Mutants of a minibinder against a KOW domain-containing protein

The target is a KOW domain-containing protein from Bacillaceae.

Target sequence: MEEQDKEKEIEIEKPPVEIGETVTITKGEYKGEDAKVIAVYTNSIAVELNKMQKDGTLARTVFSHKEYKLKKN

Starting binder sequence: SEEERRFYRRMLEAFQRMLERAIELADRGEDSEEELDALEELIVELSMFIDAAEQGIPVPRYVRTFRRAFREVARRVPSVARRVLAAL

Folding the sequences together gives this model.
Amino acid sequence: MEEQDKEKEIEIEKPPVEIGETVTITKGEYKGEDAKVIAVYTNSIAVELNKMQKDGTLARTVFSHKEYKLKKN
Amino acid sequence: SEEERRFYRRMLEAFQRMLERAIELADRGEDSEEELDALEELIVELSMFIDAAEQGIPVPRYVRTFRRAFREVARRVPSVARRVLAAL
Repeated sequence: MEEQDKEKEIEIEKPPVEIGETVTITKGEYKGEDAKVIAVYTNSIAVELNKMQKDGTLARTVFSHKEYKLKKN
Repeated sequence: SEEERRFYRRMLEAFQRMLERAIELADRGEDSEEELDALEELIVELSMFIDAAEQGIPVPRYVRTFRRAFREVARRVPSVARRVLAAL
């Protein structure tokens, strides 16, 4: 492998969560709650919280990559 | 309403300019570790507002969290806060 491939690997080392996975929120108003990932961005993820809003839909929010952890268990 | 939609579009554009400016400042590599940390905090908060807007998620919460983060940066590292604002 040549040094050119190192630059690609560095870009891939960003936080590895995927759409559909469940994360636990670690900071803020929703700390301790589990959420399902619906989008992944460079600096954040968008999630659906398991919290029903008054209109009958699940709450959606965005968190930075430092505000959650992947739920394995 | 169209007036609300125009307002959020203007806010989105302003936050995108602030994000680009913060990234430029961070990329120069001339700042202290504390200044770079402050810029990164603002970059993340600006990104979250932009990402929420693109997902159609209501943004008032992210305006509030950005304002709080910006106030904390302005208190801790006022030079960074002034430089980011000057870029607007």

All structures and binding changes here are computed predictions, not laboratory measurements.

The first mutant is R61N. Binder R61, in helix 3, hydrogen-bonds to target T61. As a result of the mutation, predicted affinity falls, and the starting design remains the incumbent. The mutant cannot be placed reliably on the target; asparagine may be too short to reach where arginine does.

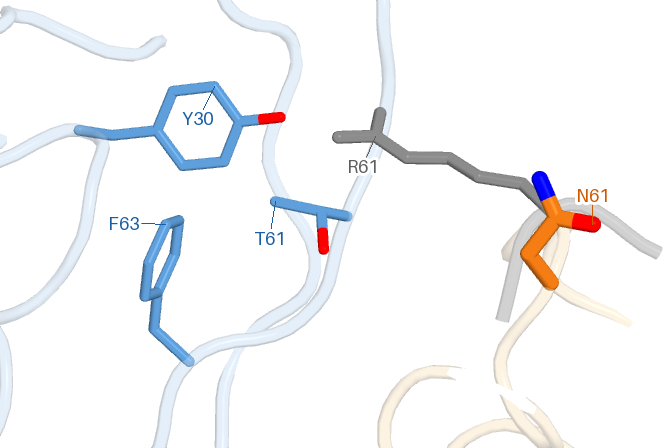
R61N, with the old side chain in gray, the new one in orange, and target Y30, T61 and F63 in blue. Here and below, any dashes link polar atoms that lie close in one sampled model; the text follows the consensus of the predictions, so the two can differ.

Q55Y/I57K alters binder Q55 in helix 2, which hydrogen-bonds to target Y41 and lies against target Y41 and A46, and loop residue I57, which rests on target R60 and T61. In predicted binding, the advantage goes to the incumbent. No dependable complex emerges, and either mutation could be responsible.

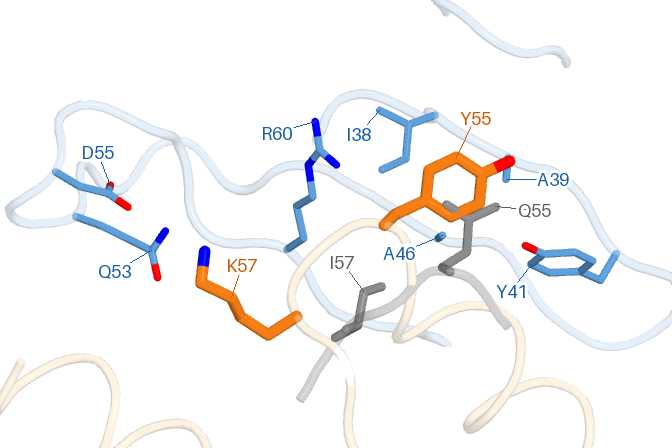
Q55Y/I57K near target Y41, A46 and R60.

I57W puts tryptophan in place of the isoleucine against target R60 and T61. The mutant's predicted affinity is lower than the incumbent's. Its placement is uncertain, perhaps because the indole is too bulky to lie along this target strand.

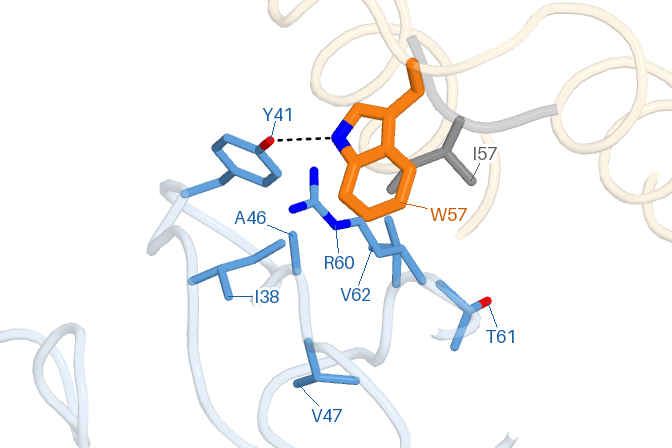
I57W with target R60, T61 and V62.

D51P/E54D changes helix 2. Binder D51 hydrogen-bonds to target S44 and contacts target Y41 and V62, while binder E54 only grazes target Y41. The modelled interface is plausibly less stable, so neither mutation is kept. No clear binding mode appears. Proline tends to disrupt helices and cannot replace the aspartate's hydrogen bond, though its effect is not isolated here.

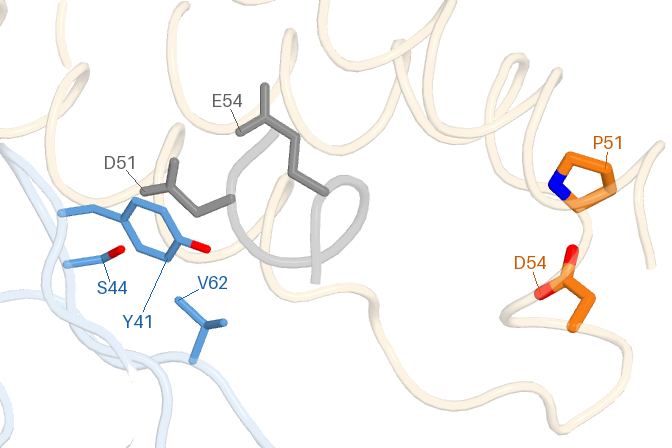
D51P/E54D laid onto the earlier design's pose, with target Y41, S44 and V62.

Q55S/I57T puts small hydroxyl-bearing residues at the positions facing target Y41 and A46 and target R60 and T61. In the binding prediction, the mutant underperforms the incumbent. Its contacts cannot be assigned, but shorter side chains would probably cover less of these strands.

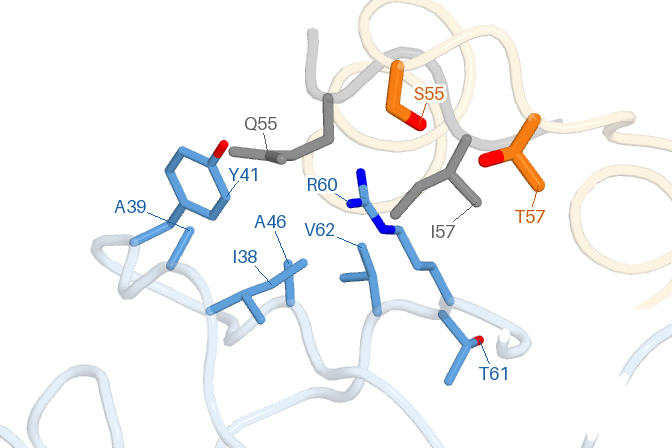
Q55S/I57T overlaid on the earlier pose, near target Y41, A46, R60 and T61.

V44Q/D51M replaces a helix 2 valine that brushes target N43 and S64, along with the aspartate bonded to target S44. With both in place, the binder is predicted to bind more loosely than the incumbent. The complex is poorly defined. Methionine would likely forfeit the hydrogen bond, although V44Q may also contribute.

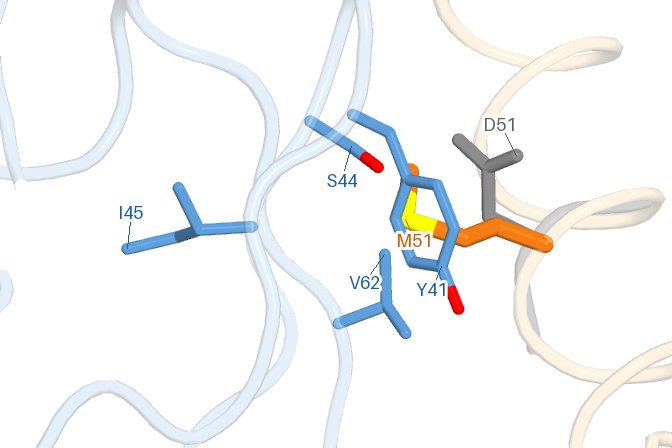
D51M overlaid on the earlier pose, with target Y41, S44 and V62.

Q55Y now comes alone, replacing the glutamine bonded to target Y41. As a result, predicted affinity drops below the incumbent's. There is again no reliable pose, so this mutation is unfavorable even without I57K. A rigid ring may be unable to reproduce the flexible amide's bonding geometry.

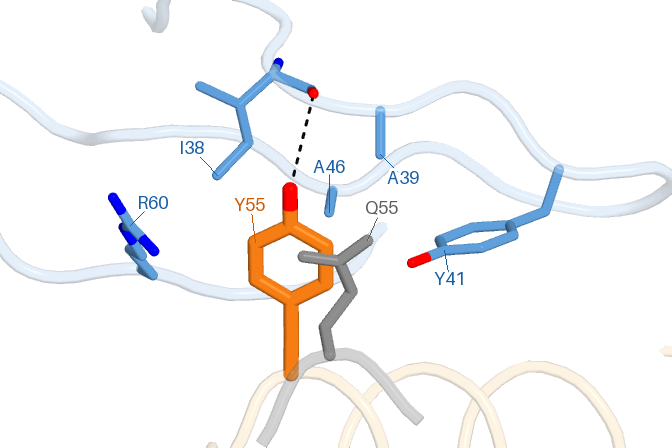
Q55Y among target I38, A39, Y41 and A46.

A52M lengthens a helix 2 side chain that sits against target V62. The computed binding comparison favors the incumbent. The mutant finds no convincing placement, possibly because the helix passes too close to the valine to admit methionine.

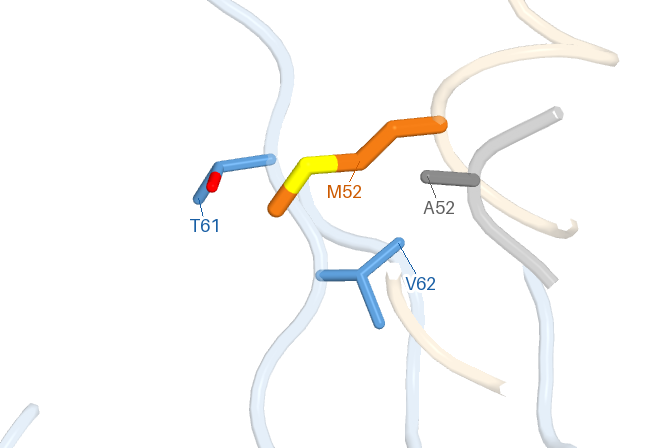
A52M laid onto the earlier pose, beside target T61 and V62.

D51E/A52G extends the acid bonded to target S44 and removes the methyl touching target V62. Predicted affinity is lower than for the incumbent. The new contacts are unresolved. Glutamate might overshoot the serine, and glycine might loosen the helix, but the two effects cannot be separated.

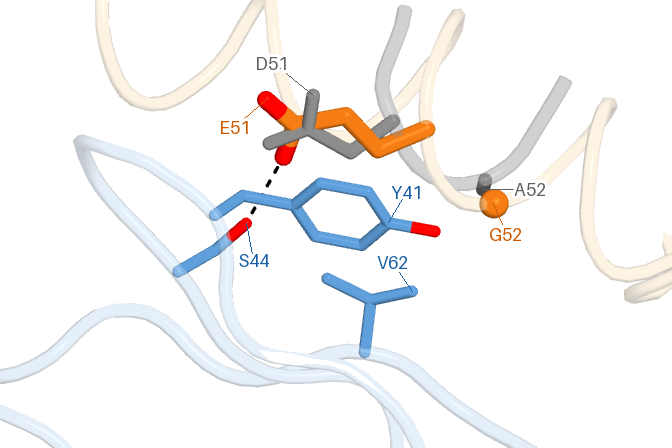
D51E/A52G with target Y41, S44 and V62.

D51N exchanges the carboxylate bonded to target S44 for an amide of similar size. The predicted interface is plausibly less stable than the incumbent's. Even this conservative change leaves the pose in doubt, suggesting that aspartate's charge or its paired acceptor oxygens matter.

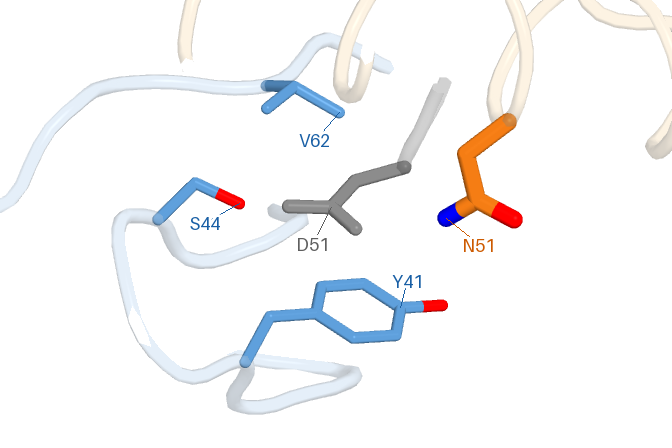
D51N overlaid on the earlier pose, near target Y41, S44 and V62.

Q55D/R61Y replaces the binder's hydrogen-bond partners for target Y41 and T61, respectively. On assessment, the mutant is expected to bind less well than the incumbent. No trustworthy arrangement is found; disruption of either bond could explain the result.

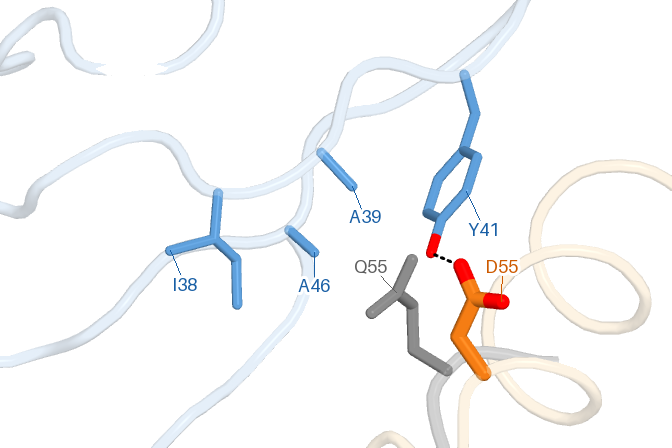
Q55D with target I38, A39, Y41 and A46.

I57Q/R61L makes the residue against target R60 and T61 polar, and the one bonded to target T61 nonpolar. Carrying both, the binder is modelled as binding more loosely than the incumbent. Its position on the target is unclear. Glutamine may pack less well than isoleucine, and leucine's side chain cannot hydrogen-bond.

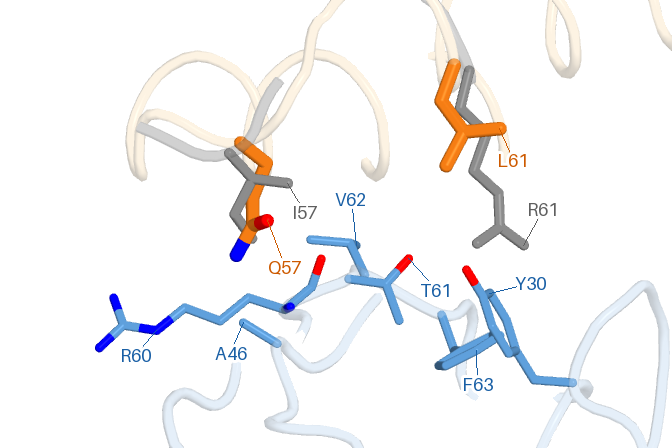
I57Q/R61L laid onto the earlier pose, with target Y30, R60, T61 and F63.

D51V places a branched hydrophobic residue where aspartate meets target Y41, S44 and V62. The result is a loss of predicted affinity, and the starting design stays the incumbent. The pose is unreliable. As with the other replacements of binder D51, the likely cost is a short carboxylate well placed for target S44.

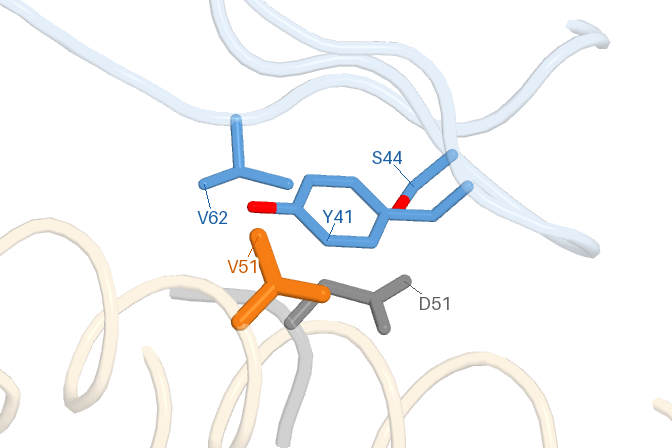
D51V beside target Y41, S44 and V62.

I23Y changes a helix 1 residue that has no consistent contact with the target. In predicted binding, the advantage goes to the mutant by a wide margin, and it becomes the incumbent. Binder Y23 hydrogen-bonds to target N43, which binder S47 also engages. The longer side chain probably carries its hydroxyl within reach of that loop, adding an anchor without replacing an existing one.

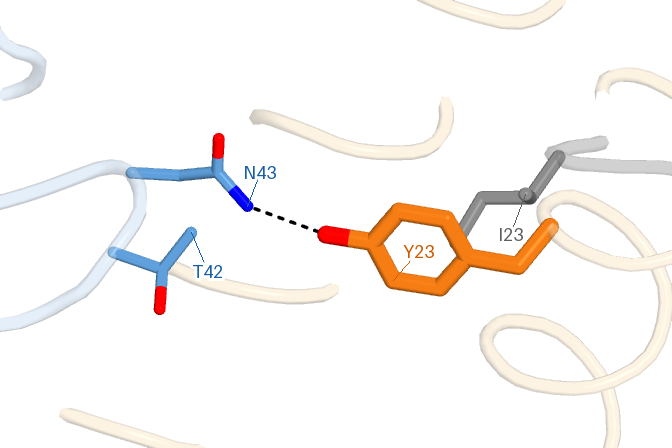
I23Y with target T42 and N43.

A52S, made on the I23Y background, adds a hydroxyl to the alanine against target V62. Predicted affinity is far lower than the incumbent's, and the mutation is dropped. No well-defined complex results. Together with A52M, this suggests a tight, nonpolar spot that tolerates neither bulk nor polarity.

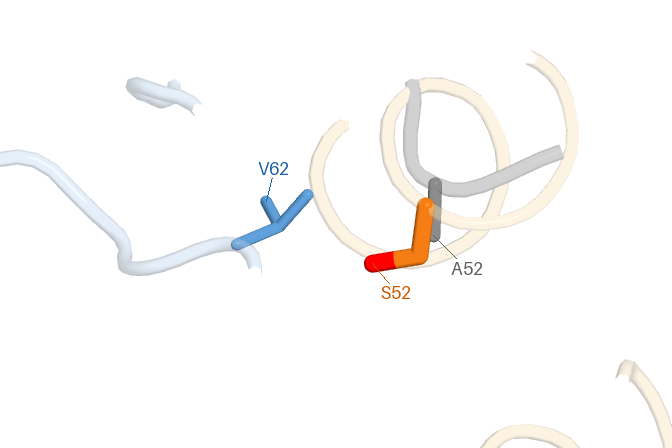
A52S overlaid on the earlier pose, next to target V62.

E54R reverses the charge of binder E54, which in the incumbent lies against target Y41. The modelled interface is plausibly much less stable, so glutamate stays. The mutant cannot be positioned with confidence. Arginine may fit poorly against the ring or upset the local charge balance, but the contacts do not settle the cause.

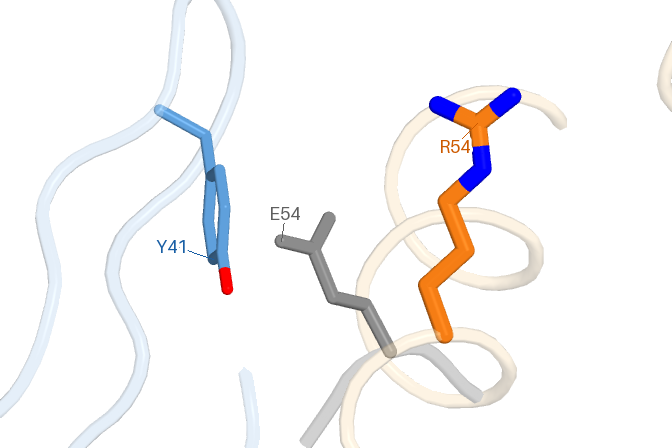
E54R laid onto the earlier pose, beside target Y41.

D31G/T65R changes a binder loop residue and a helix 3 residue, neither in regular contact with the target. In predicted binding, the mutant outperforms the incumbent, and both mutations are carried forward. Binder R65 forms a salt bridge with target E67, binder G31 makes no lasting contact, and binder A52 loses its packing against target V62. The new charge pair is a plausible explanation, but neither mutation is tested alone.

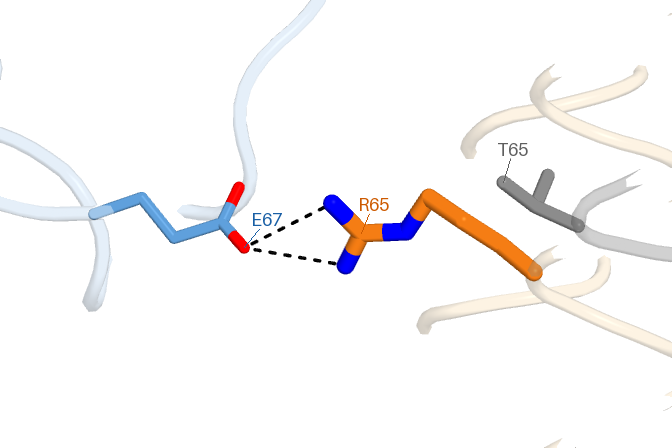
T65R with target E67.

I43Y enlarges a helix 2 residue that only skims target N43. With this tyrosine in place, the binder is predicted to bind far more loosely, and the incumbent stands. Binder Y43 and V44 now press against target N43, while the hydrogen bond from binder Y23 disappears. The added packing seems to displace a more valuable polar contact.

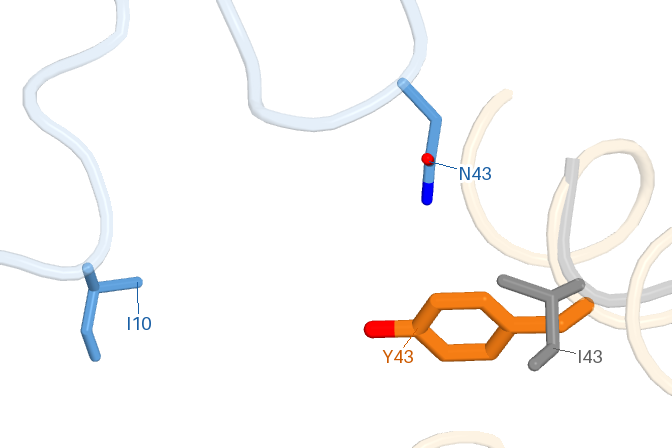
I43Y near target I10 and N43.

The best design in the series is I23Y/D31G/T65R, with a confidently modelled interface and predicted binding far better than that of the start.

Final binder sequence: SEEERRFYRRMLEAFQRMLERAYELADRGEGSEEELDALEELIVELSMFIDAAEQGIPVPRYVRRFRRAFREVARRVPSVARRVLAAL

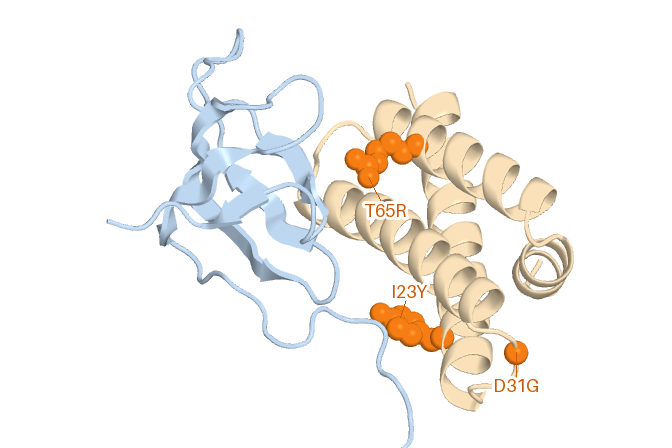
The whole final complex, with the target in pale blue, the binder in pale orange, and the side chains that differ from the start as orange spheres.

The predictions favor a binder that covers the target's strands closely and reaches the neighboring loops with polar side chains. Helix 2 carries the center: binder M48 lies on target V62, F63 and S64, binder D51 bonds to target S44, binder E54 rests against target Y41, and binder Q55 bonds to that same tyrosine. Binder I57 adds compact hydrophobic contact with target R60 and T61, and binder Y62 bonds to target T61 and the backbone of target V62.

At the edges, the favored design holds target N43 through the hydroxyls of binder Y23 and S47. It pairs binder R65 with target E67, and binder R61, initially bonded to target T61, with target E29. Binder S47, M48 and Y62 are never varied, so their importance is inferred from contacts alone.

On the binder, the predictions argue against replacing D51, even with asparagine, and against bulk or polarity at 52, arginine at 54, large aromatics at 55 or 57, shortening R61 to asparagine, and a tyrosine at 43 that competes with Y23 for target N43.